Designing an antibody against a Saprospiraceae phage protein

The target, a phage protein from a Saprospiraceae bacterium or possibly one domain of it: MKEPKLFEKAIDWAKKKGFSNIKANTEDYETPVKFARDGEEDQPFIPDITATRLGSKNYVEIALKTDDTARRVSKWKLLSTLAAMKSGKLFLLAPKGHKAFTVDLIKKHHINATVESI

The starting antibody, as heavy and light variable domains: VH: QVQLVQSGAEVKKPGASVKVSCKASGYTFTDYNIHWVRQAPGQGLEWMGTISPKDGSTNYAQKFQGRVSMTRDTSTSTVYMELSSLRYEDTAVYYCARGETIRILSSNTTLLGYLAYWGQGTLVTVSS VL: QSVLTQPASVSGSPGQSITISCTGTSSDVGGYYSVSWYQQHPGKAPKLMIYEVNQRPSGVSSRFSGSKSGNTASLTISGLQAEDEADYYCFSSLSDTTFVFGGGTKLTVL

Here is the predicted structure of the unmutated complex.
């Protein structure tokens, strides 16, 4: 689980960018819609943040360094696809010290996303 | 290694029924849906329906409602597709395929679906 | 009758790029999240080439790519080769629990 302060920063970012209908996987917010692959229903993908702008559906993820990248890559590929289908984007919000890793990761795995600092 | 092995070719008369089997191996049988797809000679692919091996639930294309029945046997990791009241236009190769599906968890609504692993196909010929 | 419309045929010369379209109504392609593409050589089972609009399975050449804009999904094959000559089908959700294939496109490599 990500720290509530990181969620506060990410939600503030989304508000400043003009997003609305914000859902977040943190206390005091409506939890985003959960997704599951067949055979993995006990390990759902839960977006960190979802939001809309001008009818688009967007996904916003707090991007942290980690040793376990396989599950995260799968999640981000899925969310990128879902966003594209709804004319939206996947945004990866990287705190200080995490951006270079995130940029390298999405390049390596061919993930269509916008990386920004928070 | 995921494999789907189907039963052999069949020749049937109009009005009869056919039951094609699809034996799965190389994965946890109950974790993935099995779809059935047919292809008449010289024609395109036609989705027929899907079965969940976990609970046996099915969803059929409207065209086949009332004529198709899909079942499974978890003890042998096998699914079956039965098509009744056969007509000449039911002559086709019938494929089983394992479905990769993404759902909205709260409503079980299918968002994404694709067919990564296919059986070898079973030719069913309907002739007098 | 398919609700996903593909051209009946497309052709190209070796080394060229070609695009195969798959157009649905807002309730097919535009309203649903997934399109996948299948290649089928004569006498063989279909092979998954692209899933989830633009994802390539392991072992599929990077010459194959997918995209979607509005109600139209596209499969692009760059650097056409003779072995690309095949039938190509798009596949998407029709409803919450049902699916549909496009009518298919025959690709000829001249």
């Amino acid at each position: 689980m990500k720290e509530p302060k990181l969620f506060e920063k990410a939600i503030d970012w989304a508000k400043k960018k003009g997003f609305s209908n914000i859902k977040a996987n943190t206390e005091d917010y409506e939890t985003p819609v959960k997704f599951a692959r067949d055979g993995e229903e006990d390990q759902p993908f839960i977006p960190d943040i979802t939001a809309t702008r001008l009818g688009s559906k967007n996904y916003v993820e707090i991007a942290l360094k980690t040793d376990d990248t396989a599950r995260r890559v799968s999640k981000w590929k899925l969310l990128s696809t879902l966003a594209a289908m709804k004319s939206g984007k996947l945004f990866l919000l990287a705190p200080k010290g995490h951006k270079a890793f995130t940029v390298d990761l999405i390049k390596k795995h061919h993930i269509n996303a916008t990386v920004e600092s928070i | 290694q995921v494999q789907l092995v189907q039963s052999g070719a069949e020749v049937k008369k109009p009005g009869a029924s056919v039951k094609v089997s699809c034996k799965a191996s190389g994965y946890t049988f109950t974790d993935y849906n099995i779809h059935w797809v047919r292809q008449a000679p010289g024609q395109g692919l036609e989705w027929m329906g899907t079965i969940s091996p976990k609970d046996g639930s099915t969803n059929y294309a409207q065209k086949f409602q009332g004529r198709v029945s899909m079942t499974r046997d978890t003890s042998t990791s096998t699914v079956y597709m039965e098509l009744s009241s056969l007509r000449y236009e039911d002559t086709a190769v019938y494929y089983c395929a394992r479905g990769e599906t993404i759902r909205i968890l709260s409503s079980n609504t299918t968002l994404l679906g694709y067919l990564a692993y296919w059986g070898q196909g079973t030719l069913v010929t309907v002739s007098s | 009758q398919s609700v996903l419309t593909q051209p009946a045929s497309v052709s190209g010369s070796p080394g060229q790029s070609i695009t195969i379209s798959c157009t649905g109504t807002s309730s097919d392609v535009g309203g649903y999240y997934s399109v996948s593409w299948y290649q089928q050589h004569p006498g063989k089972a279909p092979k998954l080439m692209i899933y989830e609009v633009n994802q390539r399975p392991s072992g599929v050449s990077s010459r194959f790519s997918g995209s979607k804009s509005g109600n139209t999904a596209s499969l692009t094959i760059s650097g056409l080769q003779a072995e690309d000559e095949a039938d190509y089908y798009c596949f998407s959700s029709l409803s919450d629990t049902t699916f549909v294939f496009g009518g298919g496109t025959k690709l000829t490599v001249l």

Residues are numbered sequentially along each chain, and antibody residues are marked heavy or light. Every structure here, and every gain, loss or tie, is a computational estimate rather than a measurement.

The site has two parts. One is a short target strand, Phe35 to Arg37, with loop residues Val33, Lys34, Asp38, Gly39, Glu41 and Pro44. The other is a helical surface formed by Lys77, Leu78, Thr81, Leu82, Ala84 and Met85. In CDR-H3, heavy Thr101, Arg103 and Leu105 make backbone hydrogen bonds with target Asp38, Ala36 and Lys34, respectively. The light chain meets the helical surface and target Arg37. Each step is compared with the running best, initially the starting antibody.

Problem. Is it true, as my colleague thinks, that heavy p.Ile104Val weakens binding?

Solution. No, predicted binding is comparable, and the start remains the running best. Valine keeps isoleucine's contacts with target Val33 and Phe35, suggesting that either branched hydrophobic side chain suits this patch. Light Tyr32 gains contact with target Lys86, while light Tyr33 loses target Met85 and light Glu52 loses its salt bridge to target Arg37.

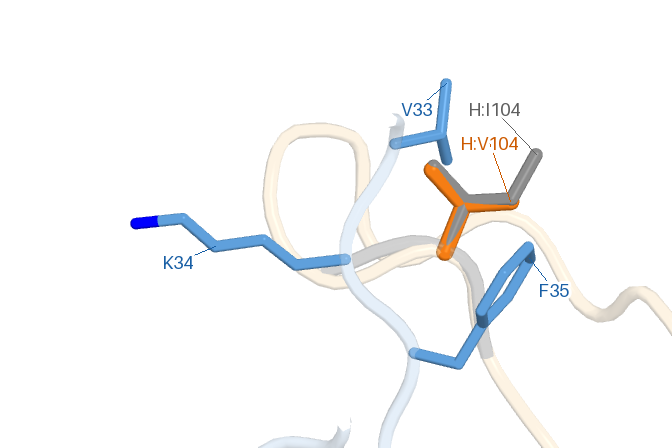
Heavy p.Ile104Val beside target Val33, Lys34 and Phe35, with the old side chain gray, the new one orange and the target blue. In every panel, a dashed line is a polar contact in that particular model; the text counts only contacts that most of the models share.

Problem. Is the light p.Val53Pro variant a stronger binder?

Solution. No, it is predicted to bind about as well and is not kept. The CDR-L2 valine has no stable contact, whereas proline rests against target Met85. The salt bridge from light Glu52 to target Arg37 disappears, perhaps offsetting that gain.

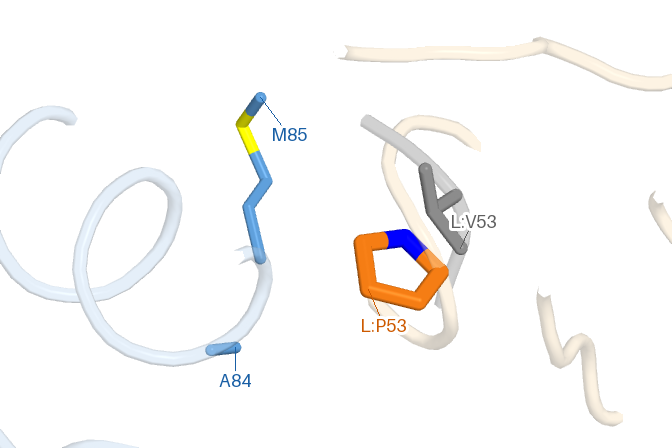
Light p.Val53Pro near target Ala84 and Met85, with the old binder laid onto the new pose.

Problem. Is combining heavy p.Ile104Leu, heavy p.Leu105Thr and light p.Tyr33Leu harmful or helpful?

Solution. Harmful, by prediction, so the set is dropped. Originally, heavy Ile104 lies against target Val33 and Phe35, heavy Leu105 against target Lys34 and Pro44, and light Tyr33 against target Met85. The variant cannot be placed reliably, so its contacts are unknown. Disturbed hydrophobic packing is plausible, but no single mutation can be blamed.

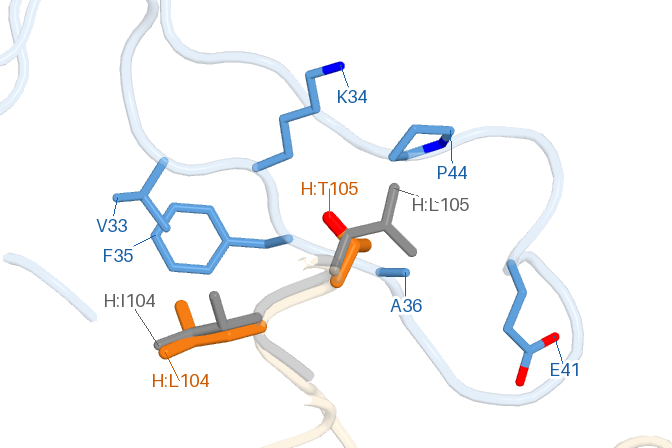
Heavy p.Leu105Thr and p.Ile104Leu with target Val33 to Ala36, Glu41 and Pro44.

Problem. How would heavy p.Leu105Asp change the interaction with the target?

Solution. It is expected to weaken it, and leucine stays. No dependable pose emerges. Aspartate is short and charged, probably a poor substitute for a leucine that covers target Lys34 and Pro44, especially with acidic target Glu41 nearby.

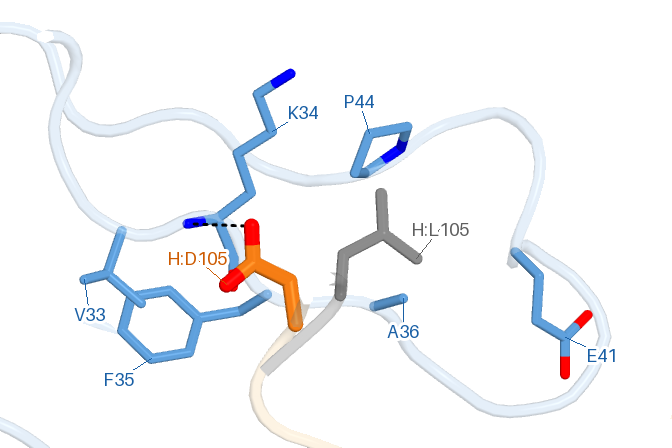
Heavy p.Leu105Asp with target Val33 to Ala36, Glu41 and Pro44.

Problem. Would you call heavy p.Asn33Ser, heavy p.Leu111Gly and light p.Ser34Thr together a gain or a loss?

Solution. A predicted loss, and none is kept. Beforehand, heavy Asn33 only grazes target Asp38, light Ser34 has no lasting contact, and heavy Leu111 presses against target Phe35. The new pose is uncertain. Glycine removes a hydrophobic side chain and can loosen CDR-H3, but the other mutations may contribute too.

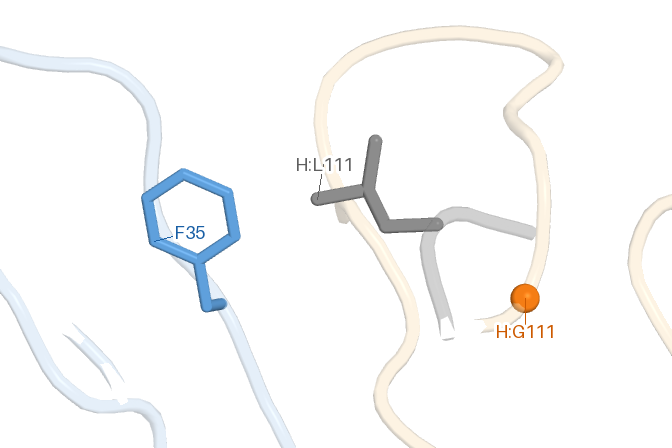
Heavy p.Leu111Gly beside target Phe35.

Problem. After heavy p.Tyr32Lys, light p.Tyr33His and light p.Glu52Asp, how well does this antibody bind?

Solution. About as well as before, computationally, so the running best stands. The heavy and light tyrosines' contacts with target Asp38 and Met85, respectively, become marginal. The shorter light Asp52 gives up the salt bridge to target Arg37 and just brushes target Thr81. These contacts appear dispensable.

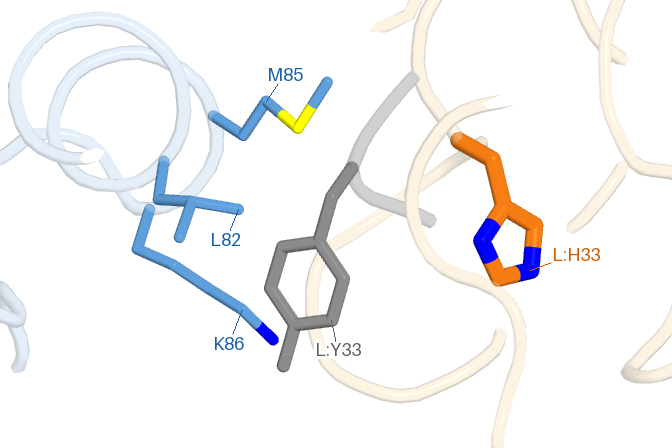
Light p.Tyr33His near target Leu82, Met85 and Lys86.

Problem. My colleague expects heavy p.Ile102Val to bind more poorly than the running best. Is that so?

Solution. No, it is predicted to bind more strongly and becomes the running best. Both side chains sit against target Arg37 and Leu78, so the contacts do not explain the gain. Valine, one carbon smaller, may fit more comfortably between strand and helix.

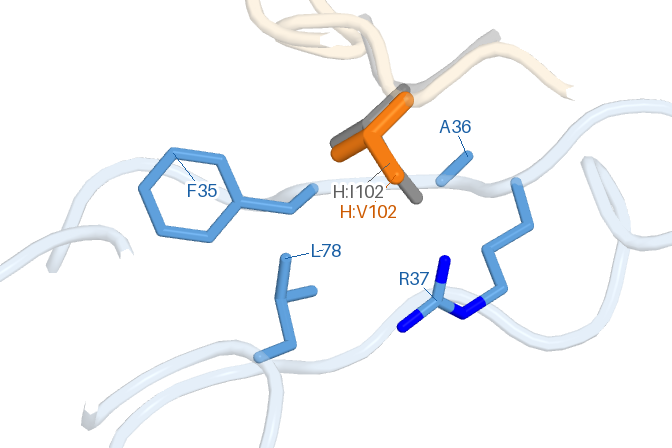
Heavy p.Ile102Val with target Phe35, Ala36, Arg37 and Leu78.

Problem. Does heavy p.Arg103Met make a stronger binder?

Solution. No, predicted binding is far weaker, and arginine stays. Besides its backbone bond to target Ala36, arginine forms a salt bridge with target Asp38. The methionine variant has no trustworthy pose. Methionine is long but neutral, which suggests that the positive charge matters.

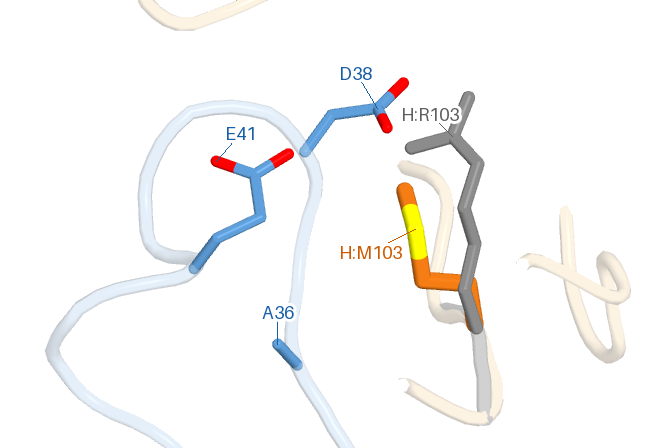
Heavy p.Arg103Met with target Ala36, Asp38 and Glu41.

Problem. Are light p.Gly31Arg, p.Tyr33Ser and p.Gln55Asn together harmful or helpful?

Solution. Neither, by prediction, and they are not adopted. In the running best, light Gly31 and Tyr33 only skim target Met85. Light Arg31 finds no steady partner, while light Ser33 settles against that methionine. Shortening light Gln55 to asparagine reduces its contact with target Lys77. This edge seems tolerant.

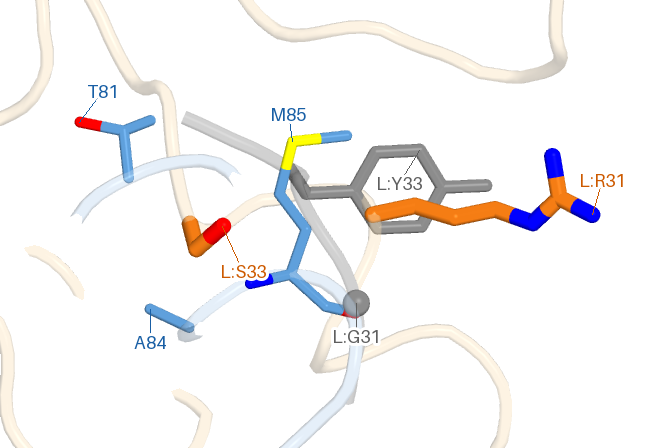
Light p.Tyr33Ser and p.Gly31Arg near target Thr81, Ala84 and Met85, with the old binder laid onto the new pose.

Problem. What would heavy p.Arg103Leu do to the interaction?

Solution. It is expected to weaken it greatly and is discarded. Leucine keeps the backbone bond to target Ala36 and touches target Glu41, but cannot form the salt bridge with target Asp38. Heavy Leu105 gains contact with target Ala36, while heavy Ile104 loses target Val33. As with methionine, the missing charge is the likely cause.

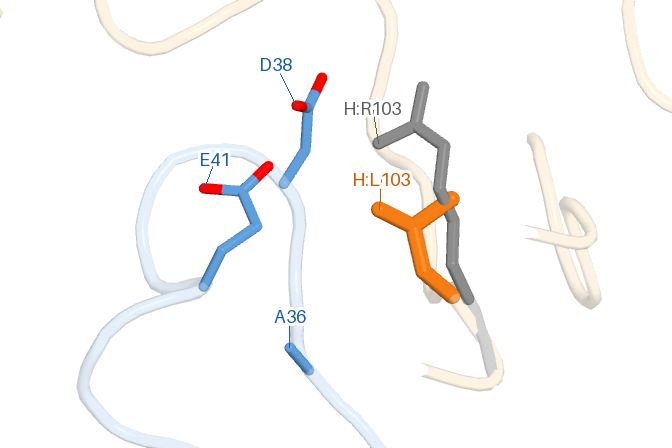
Heavy p.Arg103Leu with target Ala36, Asp38 and Glu41.

Problem. In your view, are heavy p.Thr101Phe, p.Arg103Leu and p.Leu112Ile together a gain or a loss?

Solution. A computed loss, so the running best is unchanged. Heavy Phe101 keeps only the backbone-to-backbone bond among threonine's hydrogen bonds to target Asp38. Heavy Leu103 again lacks the salt bridge. Heavy Leu112 contacts target Thr81, Leu82 and Met85, but isoleucine reaches only Met85. Since p.Arg103Leu is damaging alone, the other two cannot be judged here.

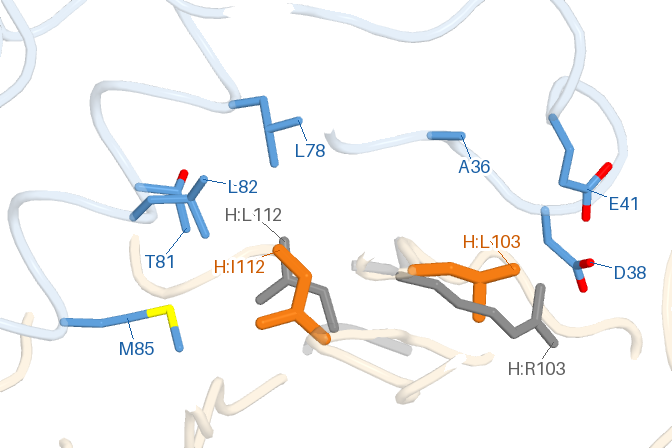
Heavy p.Arg103Leu and p.Leu112Ile with target Ala36, Asp38, Glu41, Leu78, Thr81, Leu82 and Met85.

Problem. With heavy p.Thr101Ala, light p.Gly30Leu and light p.Tyr32Phe, how well does the antibody bind?

Solution. Better than before, by prediction, and all three join the running best. Heavy Ala101 loses threonine's side-chain hydrogen bond to target Asp38 but keeps those made by its backbone, so the hydroxyl seems unnecessary. Light position 30 has no stable contact either way. Light Phe32 grazes target Lys86 as well as the Met85 that tyrosine grazes. These contacts neither explain the gain nor single out a mutation.

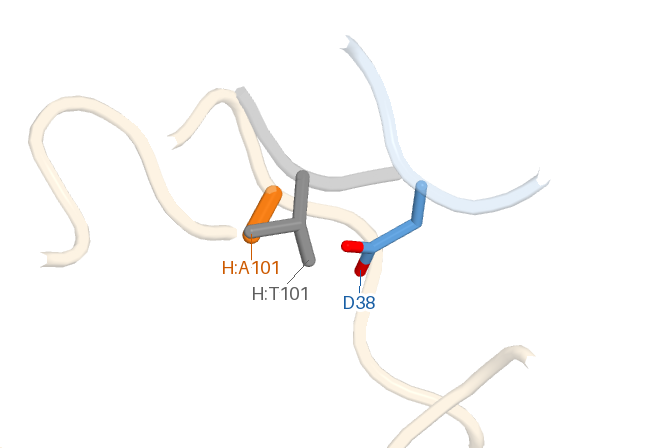
Heavy p.Thr101Ala beside target Asp38.

Problem. Would you agree with my colleague that light p.Ser34Thr binds more poorly than the running best?

Solution. Yes, the prediction sides with your colleague, and serine stays. This CDR-L1 serine hardly reaches target Met85, whereas threonine lies against target Thr81. Light Gln55 also gains packing and a hydrogen bond with target Lys77. The added contacts leave the loss unexplained, though the extra methyl group might crowd neighboring loops.

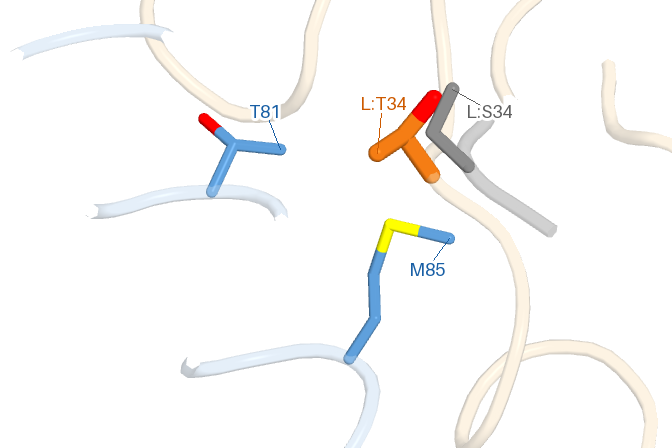
Light p.Ser34Thr near target Thr81 and Met85.

Problem. Does heavy p.Leu105Asp strengthen the present running best?

Solution. No, it again gives weaker predicted binding and is dropped. Aspartate keeps the backbone bond and packing with target Lys34, but loses leucine's contacts with target Glu41 and Pro44. Heavy Asp31 now lies near the like-charged target Glu41, and heavy Leu111 loses target Leu82. New contacts from heavy Tyr32 to target Gly39 and light Leu30 to target Met85 apparently cannot compensate.

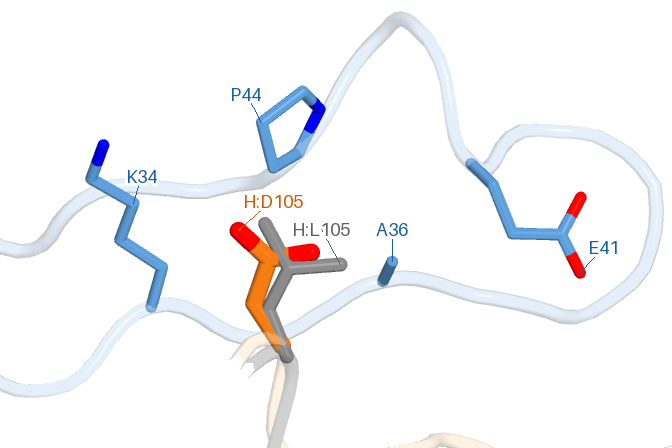
Heavy p.Leu105Asp with target Lys34, Ala36, Glu41 and Pro44.

Problem. Is heavy p.Gly99Leu harmful or helpful?

Solution. Helpful, according to the prediction, and it is kept. At the base of CDR-H3, both glycine and leucine make only slight contact with target Asp38. However, heavy Tyr32 gains contact with target Gly39, and light Tyr33 with target Ala84 and Met85. Leucine may act indirectly by steadying the loop.

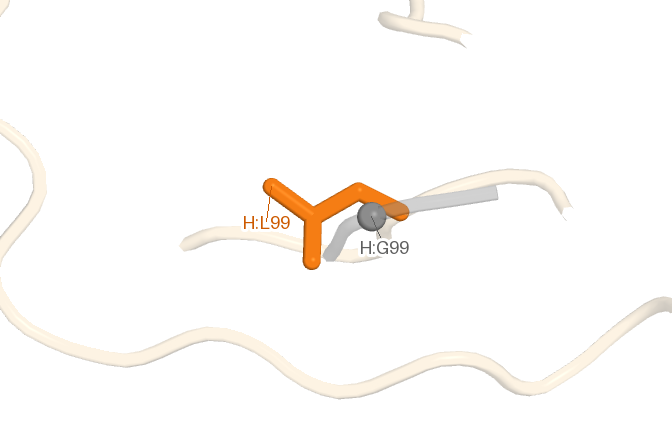
Heavy p.Gly99Leu, with no target residue close enough to be drawn.

The overall best carries heavy p.Gly99Leu, p.Thr101Ala and p.Ile102Val with light p.Gly30Leu and p.Tyr32Phe. It is predicted to bind far better than the start, with a confidently modelled interface.

Its sequence: VH: QVQLVQSGAEVKKPGASVKVSCKASGYTFTDYNIHWVRQAPGQGLEWMGTISPKDGSTNYAQKFQGRVSMTRDTSTSTVYMELSSLRYEDTAVYYCARLEAVRILSSNTTLLGYLAYWGQGTLVTVSS VL: QSVLTQPASVSGSPGQSITISCTGTSSDVLGFYSVSWYQQHPGKAPKLMIYEVNQRPSGVSSRFSGSKSGNTASLTISGLQAEDEADYYCFSSLSDTTFVFGGGTKLTVL

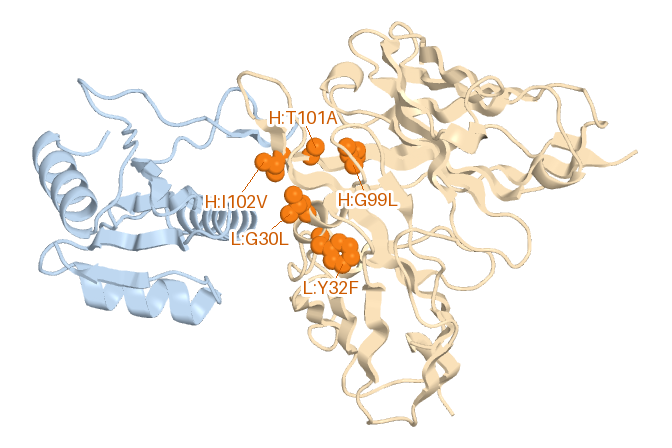
The final complex, with the target pale blue, the binder pale orange and side chains that differ from the start as orange spheres.

For this target, the predictions favor a CDR-H3 whose backbone at heavy 101, 103 and 105 pairs with target Asp38, Ala36 and Lys34. Heavy 103 is best left as arginine, facing target Asp38. Around it they favor hydrophobic side chains: valine at heavy 102 against target Arg37 and Leu78, isoleucine or valine at heavy 104 against target Val33 and Phe35, and leucine at heavy 105 against target Lys34 and Pro44. Heavy Leu111 covers target Phe35 and Leu82, though it is never varied alone. Alanine suffices at heavy 101, and leucine is preferred to glycine at heavy 99.

The light chain's contacts seem more forgiving. The predictions argue against neutral hydrophobic replacements for heavy Arg103, aspartate at heavy 105 and threonine at light 34.